The binder covers a continuous patch on one face of the target. At one end is the stretch Y68 to L72, with R85 and V88 beside it. In the middle are the acidic residues E41 and D63, next to the greasy side chains of F43, I57 and F62. At the other end, W96, S98, R100 and W137 form a surface that is both aromatic and positively charged. The target is FliW, a flagellar assembly factor from Bacillales, known for binding flagellin.

Nothing here has been tested in a lab: the structures are computed, and each effect is called from how the computation rates the modelled interface.

Target sequence: MTADHVHQEKANLTIAPIYSFPKGLPGFDQLKEFLLQEHNEVFSLLSAVDQPEISFITVNPFDFIPDYEFSLPDDTMLDIEVNNREQVAVRCIVTWHSEREKITINLLAPLIFNVESFKAKQIVLQNTIYTTKHPLWSSSEAVEEGGDS

Starting binder, 66 residues: QKIHIRPRRRSYRRIRNMKIKEILSKLIDLLIYIIEKAEKNGGGNEEVIEFLRKIVIEFEKELKKQ

A model of the two together, with the target as the first chain:
């Protein structure tokens, strides 16, 4: 066995995908490349390659809102070269707060990733009920369900 | 041709059923990772790092409540 097999295995372990955002992120228009690092099964960190201190905690919105849905705009499909549903991964940015109950998910402006082209875009949903401030937790229901026991 | 984004199958529900304490623990781990990475690089914003440390402390206290 050769060193080539070891090198390939190391490369696979160190590869986290870098996505090109052709339009940047709102507020960070000149930052075009972001690294998406899965940290655990809930959270991934999206960080700018050129300025790693610019980073965002993201979640899969379907883990928290099972009815979350929307249509991809045509311009988005063109910008990131989406041709079918299987190319698409979705994440939403989490907004911090020192009080756990006030941590929110931005459901209004999801991040759309094409896992084949490695292009991505943040879009703003139109004509939707979704907001930028959806609570990460539904703490009141969990407490009430525990009270029955 | 239209592409509509929606949940594909029930496997996503497994994370949704995860208890608040488990999600909070995973968030704490990520915050600690962010703090440590910023400290090793030497270029991290000290004000942001201090803020994150305070958040970690508060969340750890909440995790320990019965």
């Amino acid at each position: 066995m050769t060193a080539d097999h070891v090198h390939q295995e190391k490369a696979n372990l160190t590869i986290a995908p870098i996505y090109s955002f052709p339009k940047g992120l709102p507020g960070f228009d000149q930052l075009k490349e972001f690294l998406l690092q899965e940290h655990n099964e809930v959270f991934s960190l999206l960080s700018a390659v050129d300025q790693p201190e610019i980073s965002f905690i993201t979640v899969n919105p379907f883990d928290f809102i099972p009815d979350y849905e929307f249509s991809l705009p045509d311009d988005t499909m063109l910008d990131i070269e989406v041709n079918n549903r299987e190319q698409v991964a979705v994440r939403c940015i989490v907004t911090w707060h020192s009080e756990r109950e006030k941590i929110t998910i931005n459901l209004l402006a999801p991040l759309i990733f094409n896992v084949e082209s490695f292009k991505a875009k943040q879009i703003v949903l139109q004509n939707t009920i979704y907001t930028t401030k959806h609570p990460l937790w539904s703490s009141s229901e969990a407490v009430e369900e525990g009270g029955d026991s | 041709q239209k592409i509509h984004i929606r949940p594909r199958r029930r496997s996503y529900r497994r994370i949704r059923n995860m208890k608040i304490k488990e999600i909070l623990s995973k968030l704490i781990d990520l915050l600690i990772y962010i703090i440590e990475k910023a400290e090793k690089n030497g270029g991290g914003n000290e004000e942001v790092i201090e803020f994150l440390r305070k958040i970690v402390i508060e969340f750890e206290k909440e995790l320990k409540k019965q």

The starting binder meets the target in three parts. Its N-terminal loop pairs backbone to backbone with target F70 and L72, through I3 and I5. Helix 1, roughly residues 20 to 34, lays a greasy face over target F43, I57 and W137. Helix 2 reaches target S98 and R100 through I55, F59 and E62. Each variant below is compared with the incumbent, the best design so far.

### I15A + I20Y

This variant shortens I15, in the loop before helix 1, and puts an aromatic at I20, at the start of that helix. The pair is predicted to be tolerated, with no real change, and the incumbent stays. I15 rests on target V42 and D63, whereas A15 only grazes P66. Y20 keeps I20's contacts with R100 and W137 and adds an H-bond to R100. A plausible reading is that the new polar contact offsets the lost greasy one, though the two are not separated.

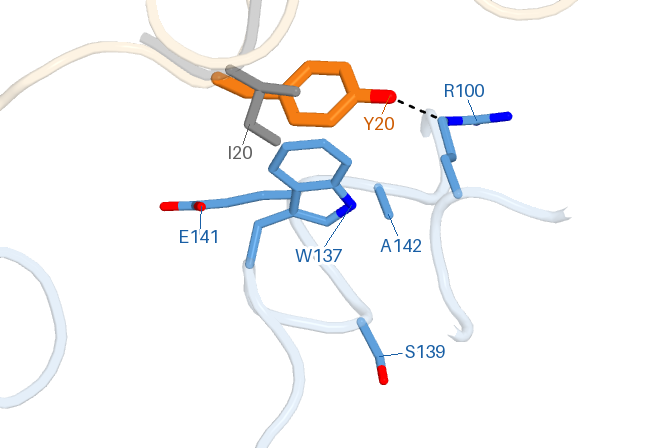
I20Y beside target R100, W137 and E141, with the old side chain in gray, the new one in orange and the target's residues in blue. Throughout, dashed lines are the polar contacts of just the one model drawn; the text follows the consensus of the predictions, so the two can differ.

### I3V + R8W

Both mutations sit in the N-terminal loop. The calculation neither favors nor disfavors them, so the incumbent is kept. V3 holds everything I3 had: the backbone pairing with target L72 and the packing on L72, M77, N84 and R85. At position 8, the incumbent's arginine sits near target R85, a like charge, and the tryptophan makes only slight contact there. Valine is probably close enough to isoleucine in shape and greasiness to replace it.

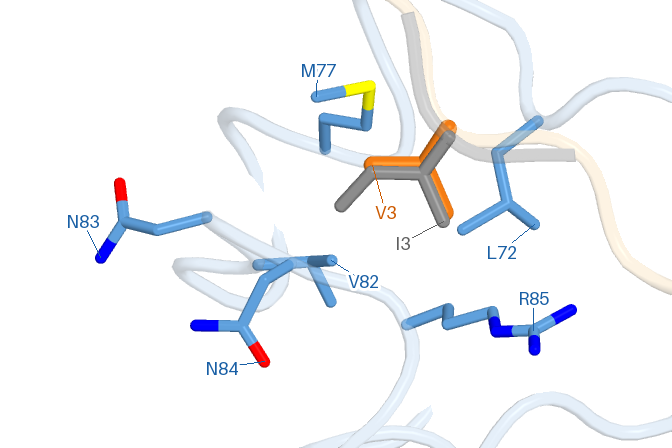
I3V against target L72, M77, N84 and R85.

### I15A + R16L + D29S

Two loop mutations join one on helix 1. Together they are predicted to leave binding about where it was, and the incumbent does not change. A15 still touches target D63 but loses V42, and L16 gives up R16's contact with P66. S29 gains H-bonds to target H39, which D29 merely brushes. The gain at 29 may make up for the losses in the loop, but the contacts cannot settle that.

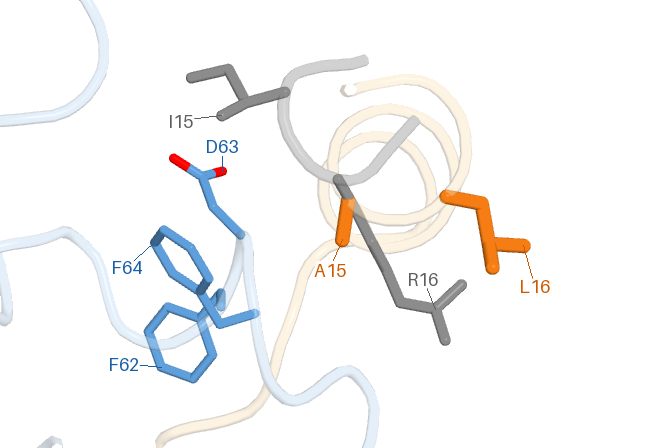
I15A and R16L near target F62, D63 and F64, with the old binder laid onto the new pose.

### R16V + L27T

One mutation is in the loop, the other in the middle of helix 1. The variant is predicted to bind more weakly than the incumbent, which stays. V16 loses R16's packing on target P66. T27 still touches F43 and W96, as L27 does, but with a smaller and more polar side chain. That is a poorer match for two aromatic rings and may contribute, though the variant does not show which mutation matters more.

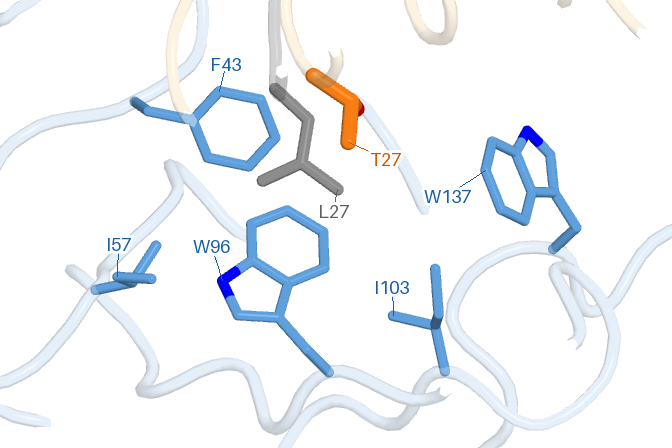
L27T beside target F43 and W96.

### I5V

This single mutation trims a residue in the N-terminal loop. It is predicted to be tolerated, with binding about level, and the incumbent stands. V5 keeps the backbone pairing with target F70 and still packs on F62, F70, L72 and R85, losing only V88. The side chain is one carbon smaller but just as greasy, which probably explains the small effect.

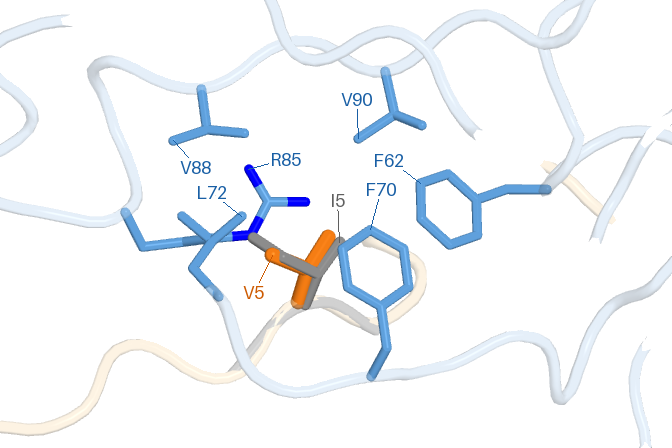
I5V against target F62, F70, L72, R85 and V88.

### Q66M

The mutation falls on the binder's last residue, in the loop after helix 2. It is favored by the calculation, and the variant becomes the incumbent. Q66 has no lasting contact with the target, while M66 packs on R100. Methionine is long and flexible, so it can plausibly lie along the carbon chain of that arginine. As the only mutation here, it can take the credit for the predicted gain.

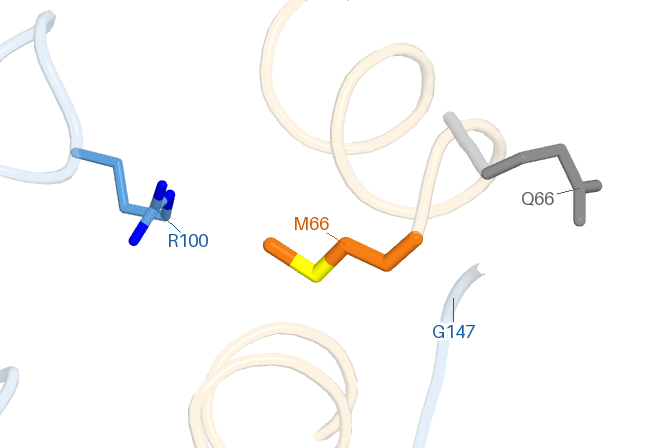
Q66M near target R100, with the old binder laid onto the new pose.

### I23P + L27E + F59Y

Two mutations are on helix 1 and one on helix 2. The combination is predicted to be severely damaging, and the incumbent stays. In the incumbent, I23 packs on target F43 and W137, L27 on F43 and W96, and F59 on S98, R100 and I103. The model finds no dependable placement for the variant, so its new contacts cannot be read. Proline is a known helix breaker and position 23 lies inside helix 1, which makes it a likely contributor, but the three are not tested apart.

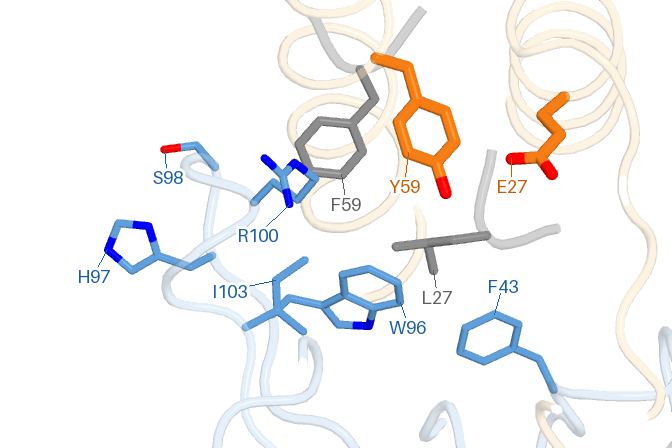
L27E and F59Y near target F43, W96, S98, R100 and I103, with the variant laid onto the earlier design's pose.

### K26R + L52R + I55V

Here one mutation is on helix 1 and two are on helix 2. The set is predicted to boost binding, and the variant becomes the incumbent. R26 repeats K26's contacts, including the salt bridge with target E41. L52 touches nothing on the target, but R52 packs on W96, and V55 reaches W96 as well as S98. Elsewhere, R14 now forms a salt bridge with E41. The added coverage of W96 may help, though the gain belongs to the set as a whole.

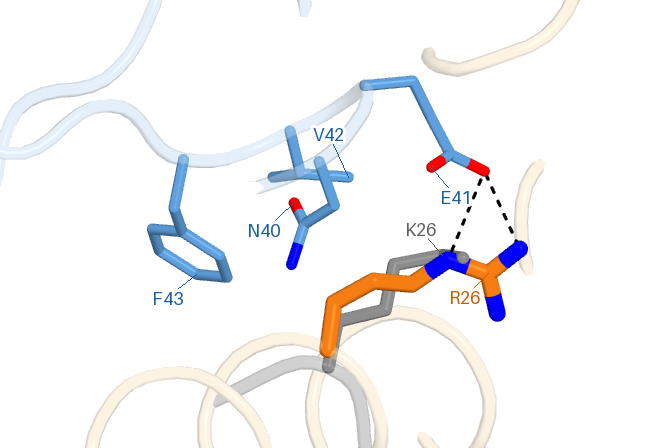
K26R beside target N40, E41, V42 and F43.

### I15V + D29S

The loop residue at 15 and the helix 1 residue at 29 change together. The calculation favors the pair, which is carried forward as the incumbent. V15 keeps I15's packing on target E41, V42 and D63. S29 keeps its backbone H-bond to H39 and adds a second H-bond to the same residue. That extra polar contact is the clearest candidate for the gain, but neither mutation is tested alone.

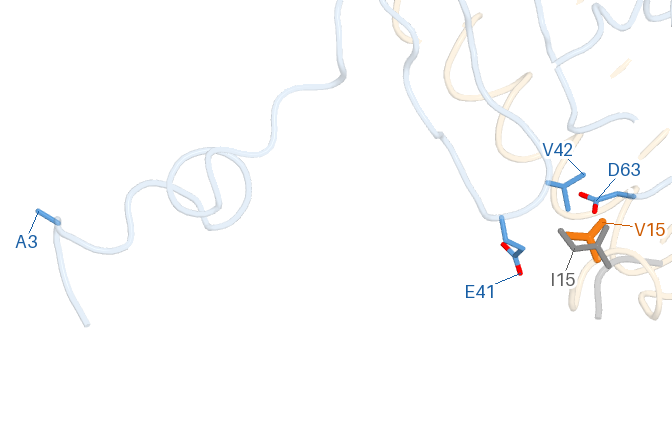
I15V against target E41, V42 and D63.

### H4Y + P7Y + M18I

All three positions are in loops. Together they are predicted to diminish binding, and the incumbent remains. H4 makes H-bonds to target E69 and S71 and to the backbone of F70; Y4 packs on these residues without any of those bonds. Y7 rests on F62, much as P7 does, while I18 loses M18's hold on E41 and V42. The lost polar contacts at position 4 may matter, but so may the changes around position 18.

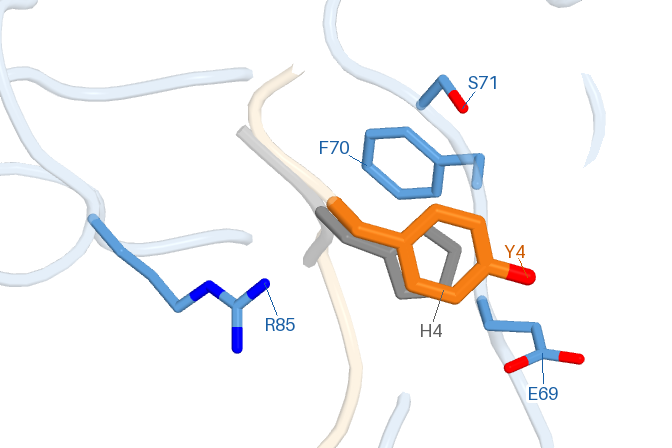
H4Y beside target E69, F70 and S71.

### R14L + E62Q

Each mutation removes a charge, one in the loop before helix 1 and one on helix 2. The variant is predicted to bind more weakly, so the incumbent stays. L14 loses the salt bridge that R14 makes with target E41. Q62 still has an H-bond to R100, but not E62's salt bridge. Losing two pairings of opposite charge fits the result, without showing which loss costs more.

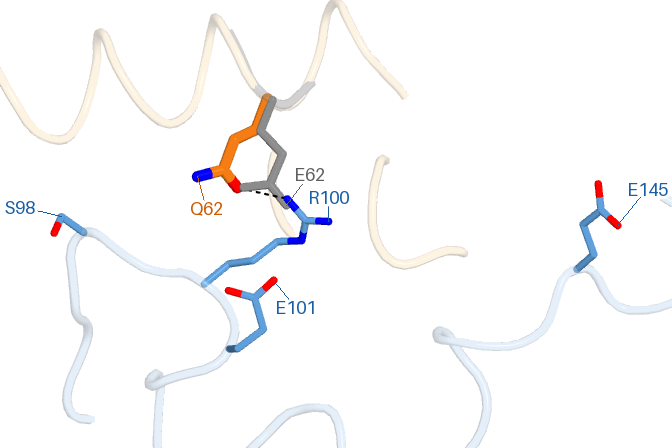
E62Q near target R100 and E101.

### H4K + R6P

Both mutations are in the N-terminal loop. Their combined effect is predicted to be neutral, and the incumbent is unchanged. K4 gives up H4's H-bonds and only skims target E69, F70, S71 and R85. P6 packs on R85, where R6 has just a light touch. The loss at 4 and the gain at 6 could balance, although the contacts alone do not prove it.

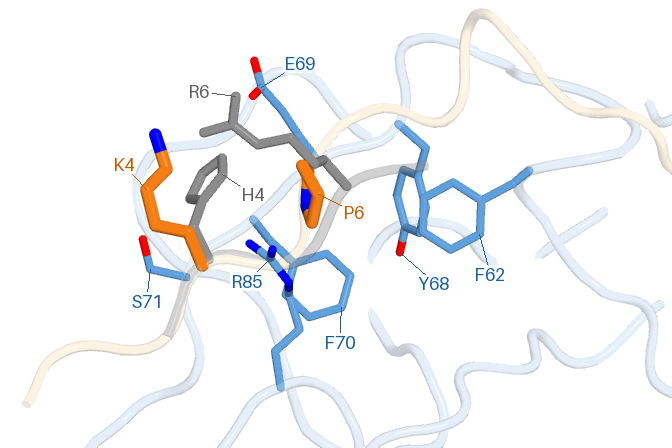
H4K and R6P near target E69, F70, S71 and R85.

### R6M + V15Y

This variant changes two loop positions. It is predicted to be damaging, and the incumbent stays. M6 touches the target as lightly as R6 does. Y15 gains an H-bond to the backbone of target E41 and still packs on E41 and D63, but loses V42. Tyrosine is much bulkier than valine and may disturb its surroundings: R13's salt bridge with D63 disappears in the same model.

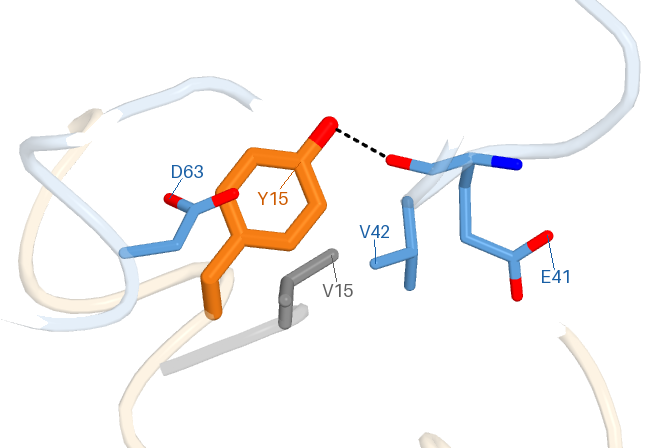
V15Y beside target E41, V42 and D63.

### L30V + R52A + V55E

One mutation is on helix 1 and two are on helix 2. The trio is disfavored by the calculation, leaving the incumbent in place. V30 still packs on target H39, F43 and I57, but its backbone H-bond to H39 is gone. A52 is too short to keep R52's contact with W96. E55 holds W96 and gains an H-bond to S98. The smaller side chains at 30 and 52 may leave the surface less well filled, though the cause is not isolated.

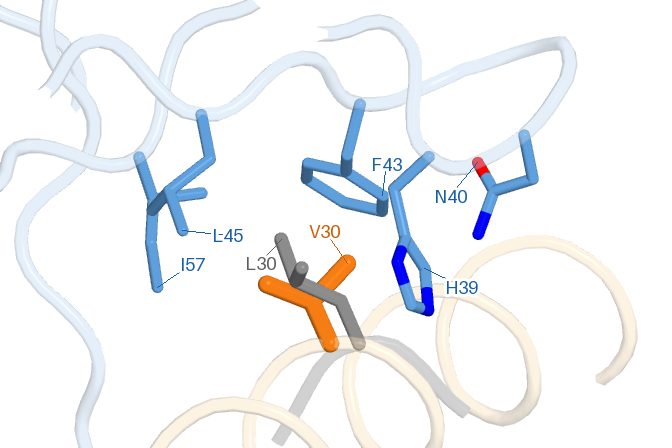
L30V against target H39, F43 and I57.

### F59L

This single mutation swaps an aromatic for a smaller greasy residue on helix 2. It is predicted to be tolerated, with little change, and the incumbent stays. F59 packs on target S98, R100 and I103, while L59 keeps only S98. Helix 1 picks up contacts with W137, I57 and L45 in the same model, which may compensate.

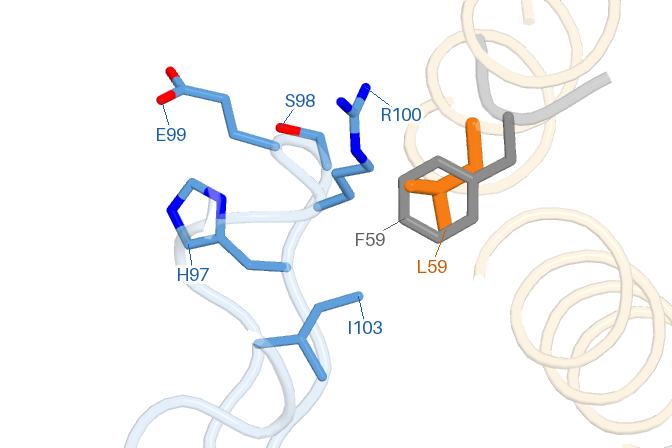
F59L near target S98, R100 and I103.

### R52E

The mutation reverses the charge at a helix 2 position. Predicted binding is about the same, so the incumbent is kept. E52 packs on target W96, just as R52 does. The contact probably depends more on the side chain's length than on the sign of its charge.

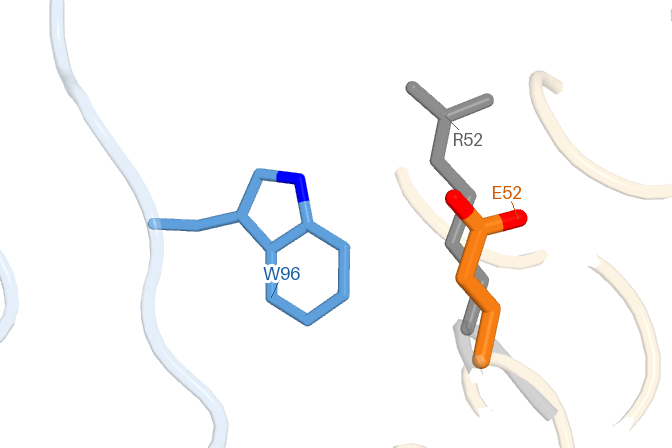
R52E beside target W96.

### The best design

The best design is the incumbent set by I15V + D29S. It carries six mutations from the start: I15V, K26R, D29S, L52R, I55V and Q66M. It is predicted to bind far more tightly than the starting binder, in a confidently modelled complex.

Final binder: QKIHIRPRRRSYRRVRNMKIKEILSRLISLLIYIIEKAEKNGGGNEEVIEFRRKVVIEFEKELKKM

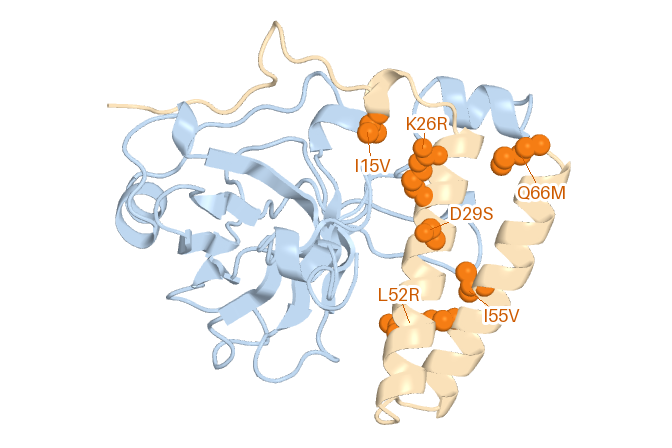
The whole final complex, with the target in pale blue, the binder in pale orange and the side chains that differ from the start as orange spheres.

### What this target wants from a binder

The predictions favor a binder that matches each part of the patch in kind. Along target F70 and L72, positions 3 and 5 want branched, greasy side chains on a loop that pairs backbone to backbone; valine serves about as well as isoleucine. Position 4 looks suited to a histidine that can H-bond around E69 and S71, but this is uncertain, since lysine appears in a variant that holds level. Position 6 touches little and gives no clear preference.

Near the acidic E41 and D63, positive charge fits: R13, R14 and R26 all form salt bridges in the final model. Between them, position 15 suits a mid-sized greasy residue such as valine. Alanine there appears only in variants that hold level, and tyrosine in one that is predicted to be weaker.

Helix 1 should show a greasy face at 20, 23, 24, 27, 30 and 34, covering F43, I57 and W137, with a serine at 29 to H-bond with H39. On helix 2, position 52 wants a side chain long enough to reach W96, of either charge, and 59 accepts phenylalanine or leucine. R100 is well served by the acidic E62 and by a long, greasy residue at 66, the clearest single gain.

The things to avoid are proline inside helix 1, polar or charged residues at 27, and the loss of the charges at 14 and 62. Each of these appears only in combinations that are predicted to be weaker, so they are sensible cautions and not settled rules.